Client: The target is nitrile hydratase subunit beta from Paenibacillus: MNNRIRTHLDEVQLIGKLADLKEDHYRNSLILTALIDVLIDKGVITTQELQNRMDKLDNSFSPYPAPPIS

The starting design is an 80-residue minibinder: SSELEELRRIYRELSPYVSSRDDPILRILFVLFSILVESAPAGESSPEVREAIRLVLRVFQRALPGASEEVREVIREYLQ

A model of the two together, with the target as the first chain:
Amino acid sequence: MNNRIRTHLDEVQLIGKLADLKEDHYRNSLILTALIDVLIDKGVITTQELQNRMDKLDNSFSPYPAPPIS
Amino acid sequence: SSELEELRRIYRELSPYVSSRDDPILRILFVLFSILVESAPAGESSPEVREAIRLVLRVFQRALPGASEEVREVIREYLQ
Repeated sequence: MNNRIRTHLDEVQLIGKLADLKEDHYRNSLILTALIDVLIDKGVITTQELQNRMDKLDNSFSPYPAPPIS
Repeated sequence: SSELEELRRIYRELSPYVSSRDDPILRILFVLFSILVESAPAGESSPEVREAIRLVLRVFQRALPGASEEVREVIREYLQ
């Protein structure tokens, strides 16, 4: 029974650390989205140019293209 | 120019770091950096492109947990 209580406390601590890491990743994803919007609004990149470069990267890792639905 | 040489150095330091990490945020940041640097060497280093490069590198600094001191230093020197 004492091991169950200690194990439960360890789980709570681990869940707290995972939530902190997830919040940082989420925050970085929001910053990245805002950065891309700013760069497009400034006219220093285009959506097409970014998509072309990301598509080349995906073709290197993944063989399936975007599905032509509809 | 000296700025172009600094940007090439940053590219050389970031490329292996980004390649060694499985992090899509770093990959997208590196793609953005690459697009902007390729725009700069054409002798069309507008203030807007230069500011965009600086902005991308500031976001890189935020996303570099565990990067070597060499990677951090090369970005810091450019941004100062």

Consultant: Every structure and binding outcome here is a computed prediction, with no measurement behind it.

Client: Does I28V with S34T improve predicted binding, or is it a liability?

Consultant: It improves binding, and this mutant becomes the template. On the binder's second helix, Val28 still packs against target Leu32 and Met54, while Thr34, like the serine, only grazes target Arg53. Elsewhere, binder Ile25 gains target Ser29 and some other packing is lost, so the contacts offer no clear explanation.

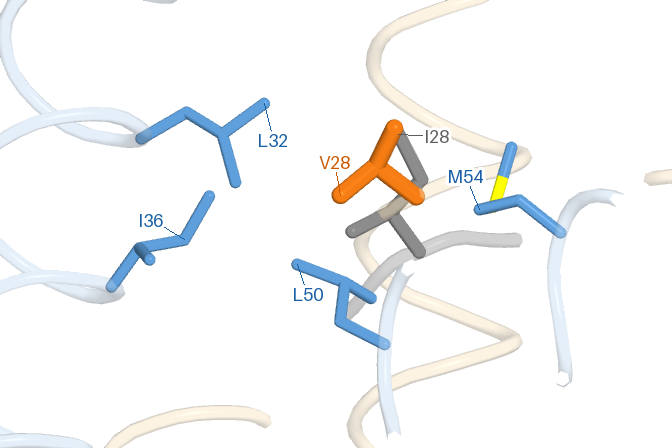
I28V beside target Leu32, Ile36, Leu50 and Met54, with the old side chain gray, the new one orange and target residues blue. Dashes in these pictures mark polar contacts in a single prediction; the text follows the consensus of the predictions, so the two can differ.

Client: Would L32R with I35L be a step backward for this binder?

Consultant: Yes, predicted binding worsens greatly, and no reliable pose emerges. In the template, binder Leu32 rests against target Leu35, Leu39 and Leu50, and binder Ile35 against target Glu49, Leu50 and Arg53. Burying arginine's charge among leucines is the likelier problem, though the mutations aren't separated.

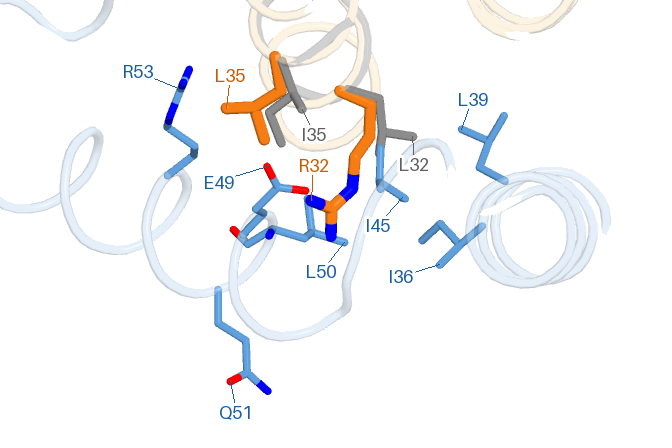
L32R and I35L overlaid on the template's pose, with target Ile36, Leu39, Glu49, Leu50 and Arg53.

Client: Tighter or looser binding after R8E and V59E?

Consultant: Looser, by prediction. Val59, on the binder's third helix, contacts target Ile31 and Leu35; glutamate keeps only Leu35, and its charge probably suits that greasy patch poorly. On the first helix, R8E also removes a hydrogen bond to the backbone of target Ile69, so either mutation could be responsible.

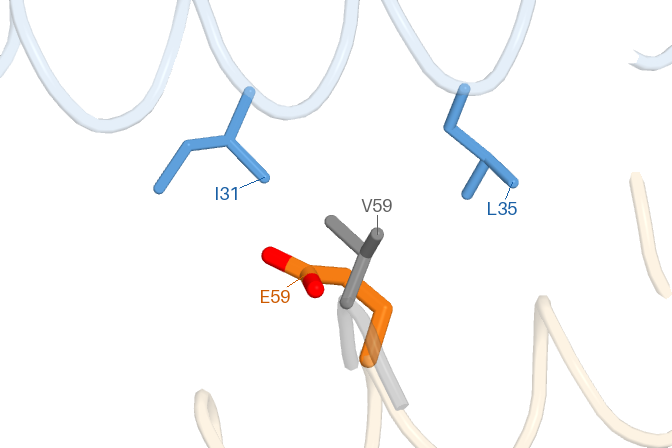
V59E beside target Ile31 and Leu35.

Client: In the computational model, do F30M and L55V tighten or loosen the complex?

Consultant: They loosen it severely, leaving the binder's placement uncertain. The template's Phe30 lies against target Tyr64, and its Leu55 against target Leu35. Losing the aromatic ring or altering the third helix's packing might matter, but neither is isolated.

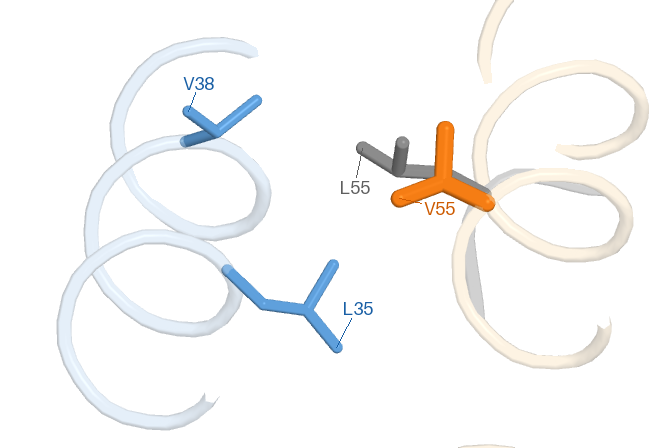
L55V overlaid on the template's pose, with target Leu35 and Val38.

Client: Is V28L with I35W an improvement or a liability?

Consultant: A major predicted liability, with no dependable docking. Both mutations enlarge second-helix side chains that already touch the target: position 28 at target Leu32 and Met54, position 35 at target Glu49, Leu50 and Arg53. Crowding is plausible, especially from tryptophan.

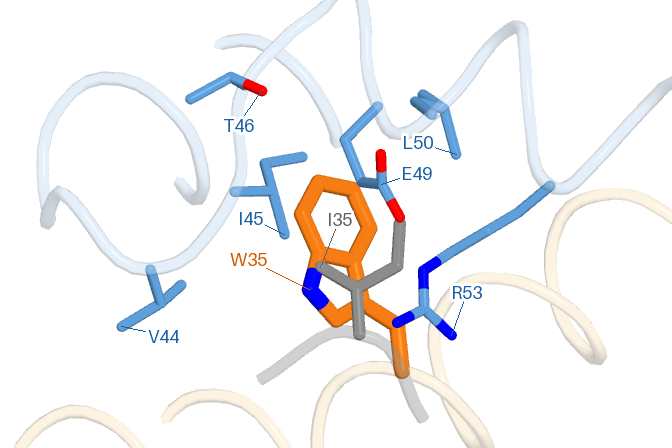
I35W among target Val44, Ile45, Glu49, Leu50 and Arg53.

Client: Would V18A with V31F set the binder back?

Consultant: Yes, expected binding is far worse, and the model finds no convincing arrangement. In the template, Val18 has no stable target contact, while Val31 nestles against target Leu50, Arg53 and Met54. Phenylalanine may be too big there, although V18A could contribute by disturbing the binder's own fold.

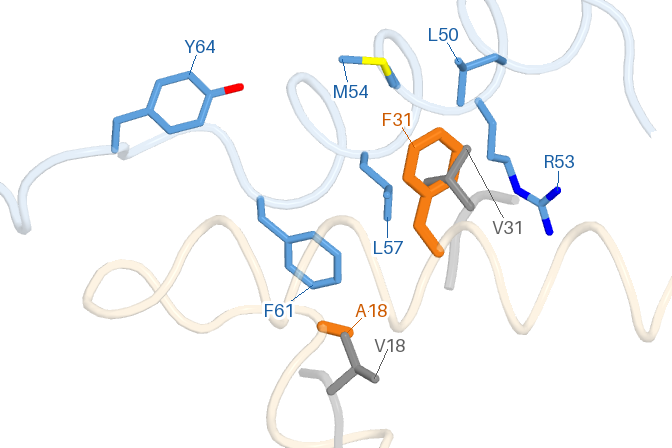
V31F and V18A with target Leu50, Arg53, Met54, Leu57, Phe61 and Tyr64.

Client: Tighter or looser after S15R and E38D?

Consultant: Tighter in the prediction, so this becomes the template. Binder Ser15 only brushes target Tyr64, whereas Arg15 lies against target Phe61, as binder Val18 and Ser19 now do too. Binder Asp38 keeps the glutamate's salt bridge to target Arg53 but lets go of target Pro68. Better engagement of the first helix may explain the pair's gain.

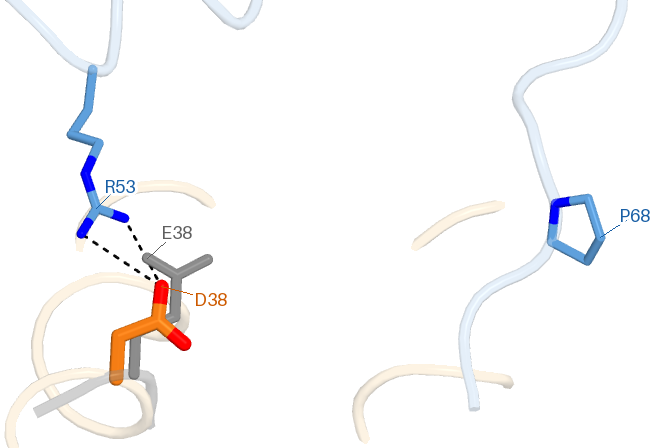
E38D beside target Arg53 and Pro68.

Client: Do V31A, S39R and A40V tighten or loosen the modelled complex?

Consultant: They tighten it, and all three join the template. Binder Ala31 keeps target Arg53 and Met54 while giving up Leu50 and Leu57. Its smaller size may let the second helix settle, since binder Thr34 now hydrogen-bonds to target Arg53. Where binder Ser39 has no lasting contact, Arg39 forms a salt bridge with target Glu49 and a hydrogen bond to the backbone of target Val44. Loop position 40 stays unengaged. The credit belongs to the combination.

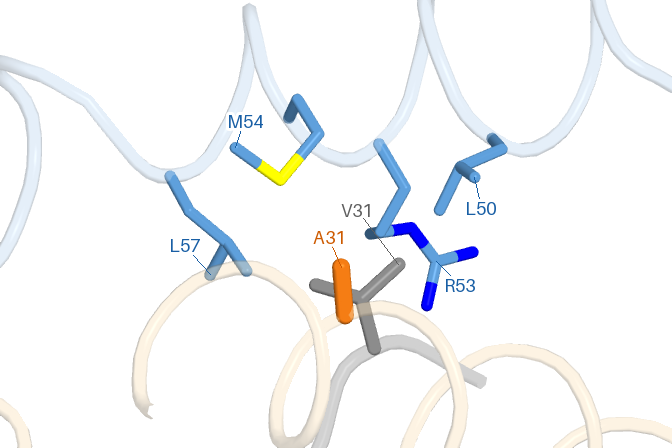
V31A among target Leu50, Arg53, Met54 and Leu57.

Client: Does V28T with E48D improve binding, or is it a liability?

Consultant: Neither; it's predicted to be neutral, and the template stays. Binder Thr28, shaped like valine but more polar, holds target Leu32 and Met54 and loses Leu50. On the third helix, Asp48 skims target Val44 as the glutamate does, and now Lys42 too.

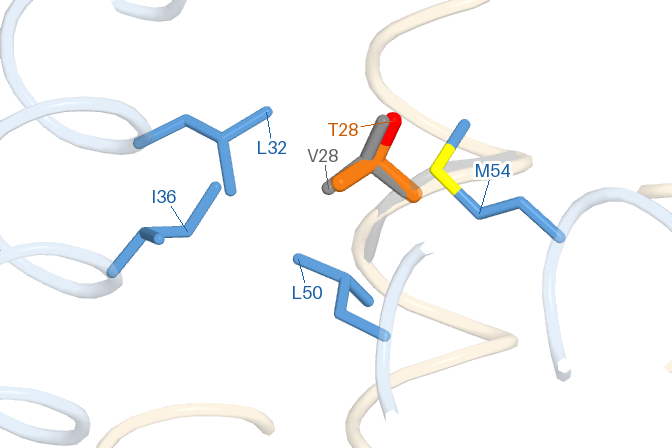
V28T beside target Leu32, Ile36, Leu50 and Met54.

Client: Would T34D with V59R be a step backward?

Consultant: Yes, computed binding worsens. Binder Asp34 gains a salt bridge to target Arg53, but binder Arg59 loses target Leu35, keeping only Ile31. Binder Ile25 and Val28 also shed packing. Both charges at position 59 have now appeared in poorer mutants, which suggests it needs a nonpolar side chain.

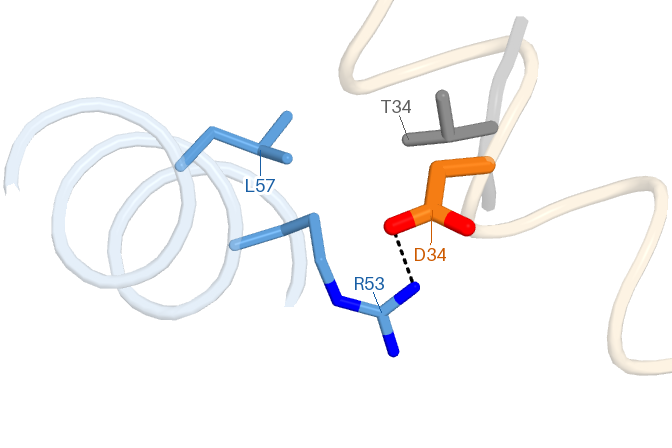
T34D beside target Arg53 and Leu57.

Client: Tighter or looser binding with R15F and A31I?

Consultant: Looser, the model says. Binder position 15 trades target Phe61 for Tyr64, and binder Ile31 adds target Leu57. Meanwhile, binder Val18 and Arg27 lose target Phe61, and that arginine's salt bridge to target Asp58 breaks. Either the shift away from Phe61 or renewed bulk at 31 could be the cause.

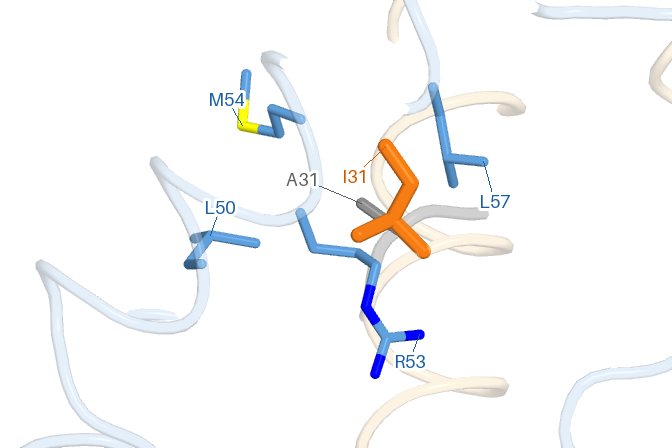
A31I among target Leu50, Arg53, Met54 and Leu57.

Client: In the model, do E48D and A63V tighten or loosen the complex?

Consultant: Neither; it is essentially unchanged, so the template stands. Binder Asp48 remains at the fringe, near target Lys42 and Val44. On the same helix, Val63 packs against target Asn28, which alanine scarcely reaches, without evident benefit.

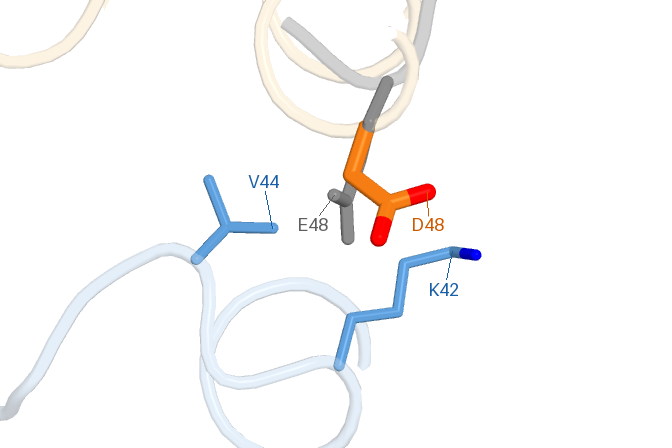
E48D beside target Lys42 and Val44.

Client: Do L32I, T34D and E48D help binding or hurt it?

Consultant: Neither, as predicted here, and they aren't kept. Binder Ile32 retains target Leu50 but loses Leu35 and Leu39, while binder Asp34 and Asp48 form salt bridges with target Arg53 and Lys42, respectively. Gains and losses may cancel. Tolerance of T34D here also casts more suspicion on V59R in the earlier pair.

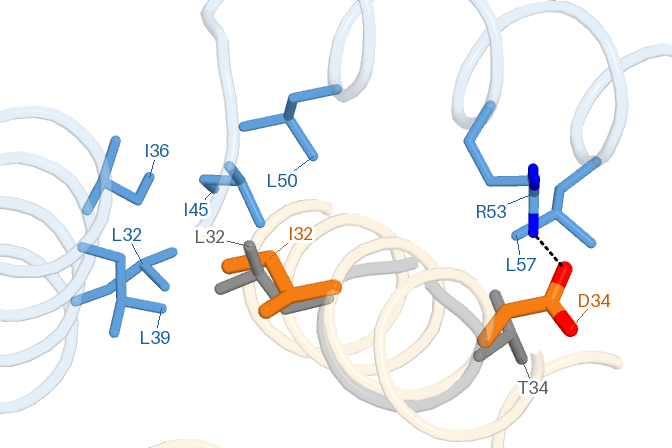
L32I and T34D with target Leu32, Ile36, Leu39, Leu50, Arg53 and Leu57.

Client: Would T34S with R39K be a step backward?

Consultant: No, the prediction is more like standing still, and the template holds. Binder Ser34 preserves threonine's hydrogen bonding to target Arg53. Binder Lys39 keeps the salt bridge to target Glu49 but loses the bond to target Val44's backbone. A hydroxyl and a positive charge seem sufficient.

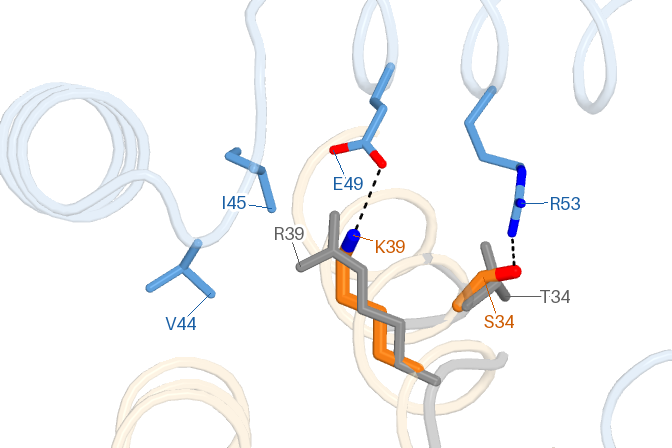
R39K and T34S with target Val44, Ile45, Glu49 and Arg53.

Client: Tighter or looser when R39K comes with E48D?

Consultant: Neither, really, in the model, so the mutant is set aside. Binder Lys39 again pairs with target Glu49 without the backbone bond, and binder Asp48 pairs with target Lys42. That added salt bridge brings no net gain, perhaps because water competes for charges at the interface's edge.

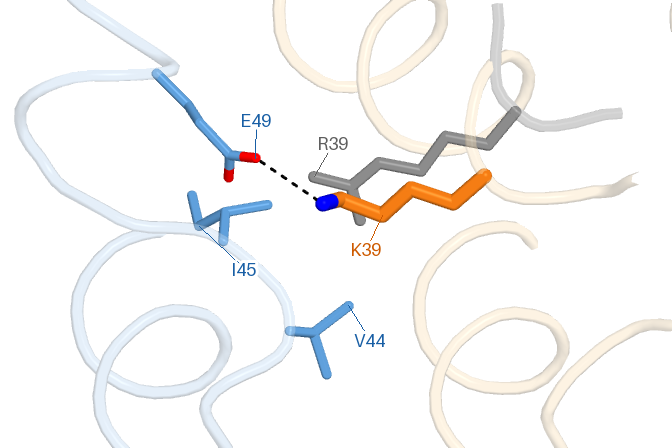
R39K beside target Val44, Ile45 and Glu49.

Client: Do Y11R and L55A tighten or loosen the computed complex?

Consultant: Neither; it's about the same, and the template is retained. Position 11, on the binder's first helix, makes no consistent target contact either way. Binder Ala55 still meets target Leu35, though binder Val59 loses it. Since alanine is tolerated, lost bulk at 55 hardly explains the result for F30M with L55V; F30M or valine's branched shape is more suspect.

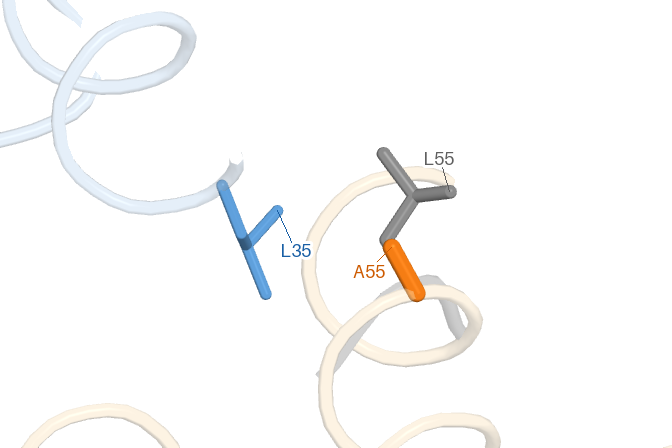
L55A beside target Leu35.

Client: Which design comes out best overall?

Consultant: The one carrying S15R, I28V, V31A, S34T, E38D, S39R and A40V, which has a confidently modelled interface and is predicted to bind far better than the start: SSELEELRRIYRELRPYVSSRDDPILRVLFALFTILVDRVPAGESSPEVREAIRLVLRVFQRALPGASEEVREVIREYLQ

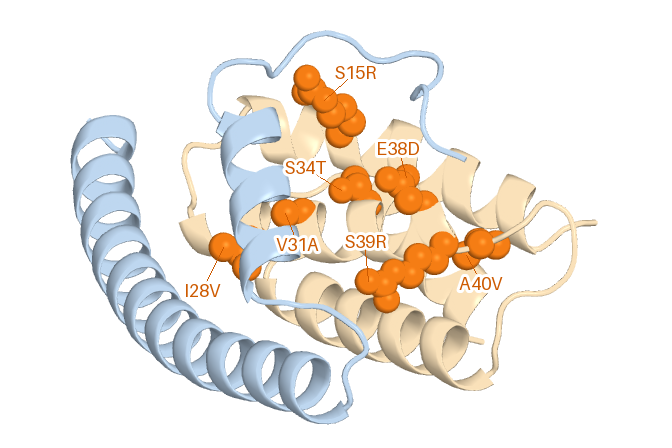
The whole final complex, with the target pale blue, the binder pale orange and side chains that differ from the start as orange spheres.

Client: What does this target want from a binder?

Consultant: The predictions favor a nonpolar face on the second helix, with binder Ile25, Val28, Leu29, Leu32 and Ile35 covering target Leu32, Leu35, Leu39, Leu50 and Met54, and a small residue such as alanine at 31. From the third helix, Leu55, Val56 and Val59 converge on target Leu35, though 55 tolerates alanine. Binder Arg15, Val18, Ser19 and Phe30 gather around target Phe61.

Around that core, they favor complementary polar groups: arginine at binder position 27 for target Asp58, a hydroxyl or aspartate at 34 and an acid at 38 for target Arg53, and arginine or lysine at 39 for target Glu49. Extra contacts at 48 and 63 show no benefit. They argue against charge at binder positions 32 and 59, larger side chains at 31 and tryptophan at 35, although each warning is inferred from mutants carrying more than one mutation.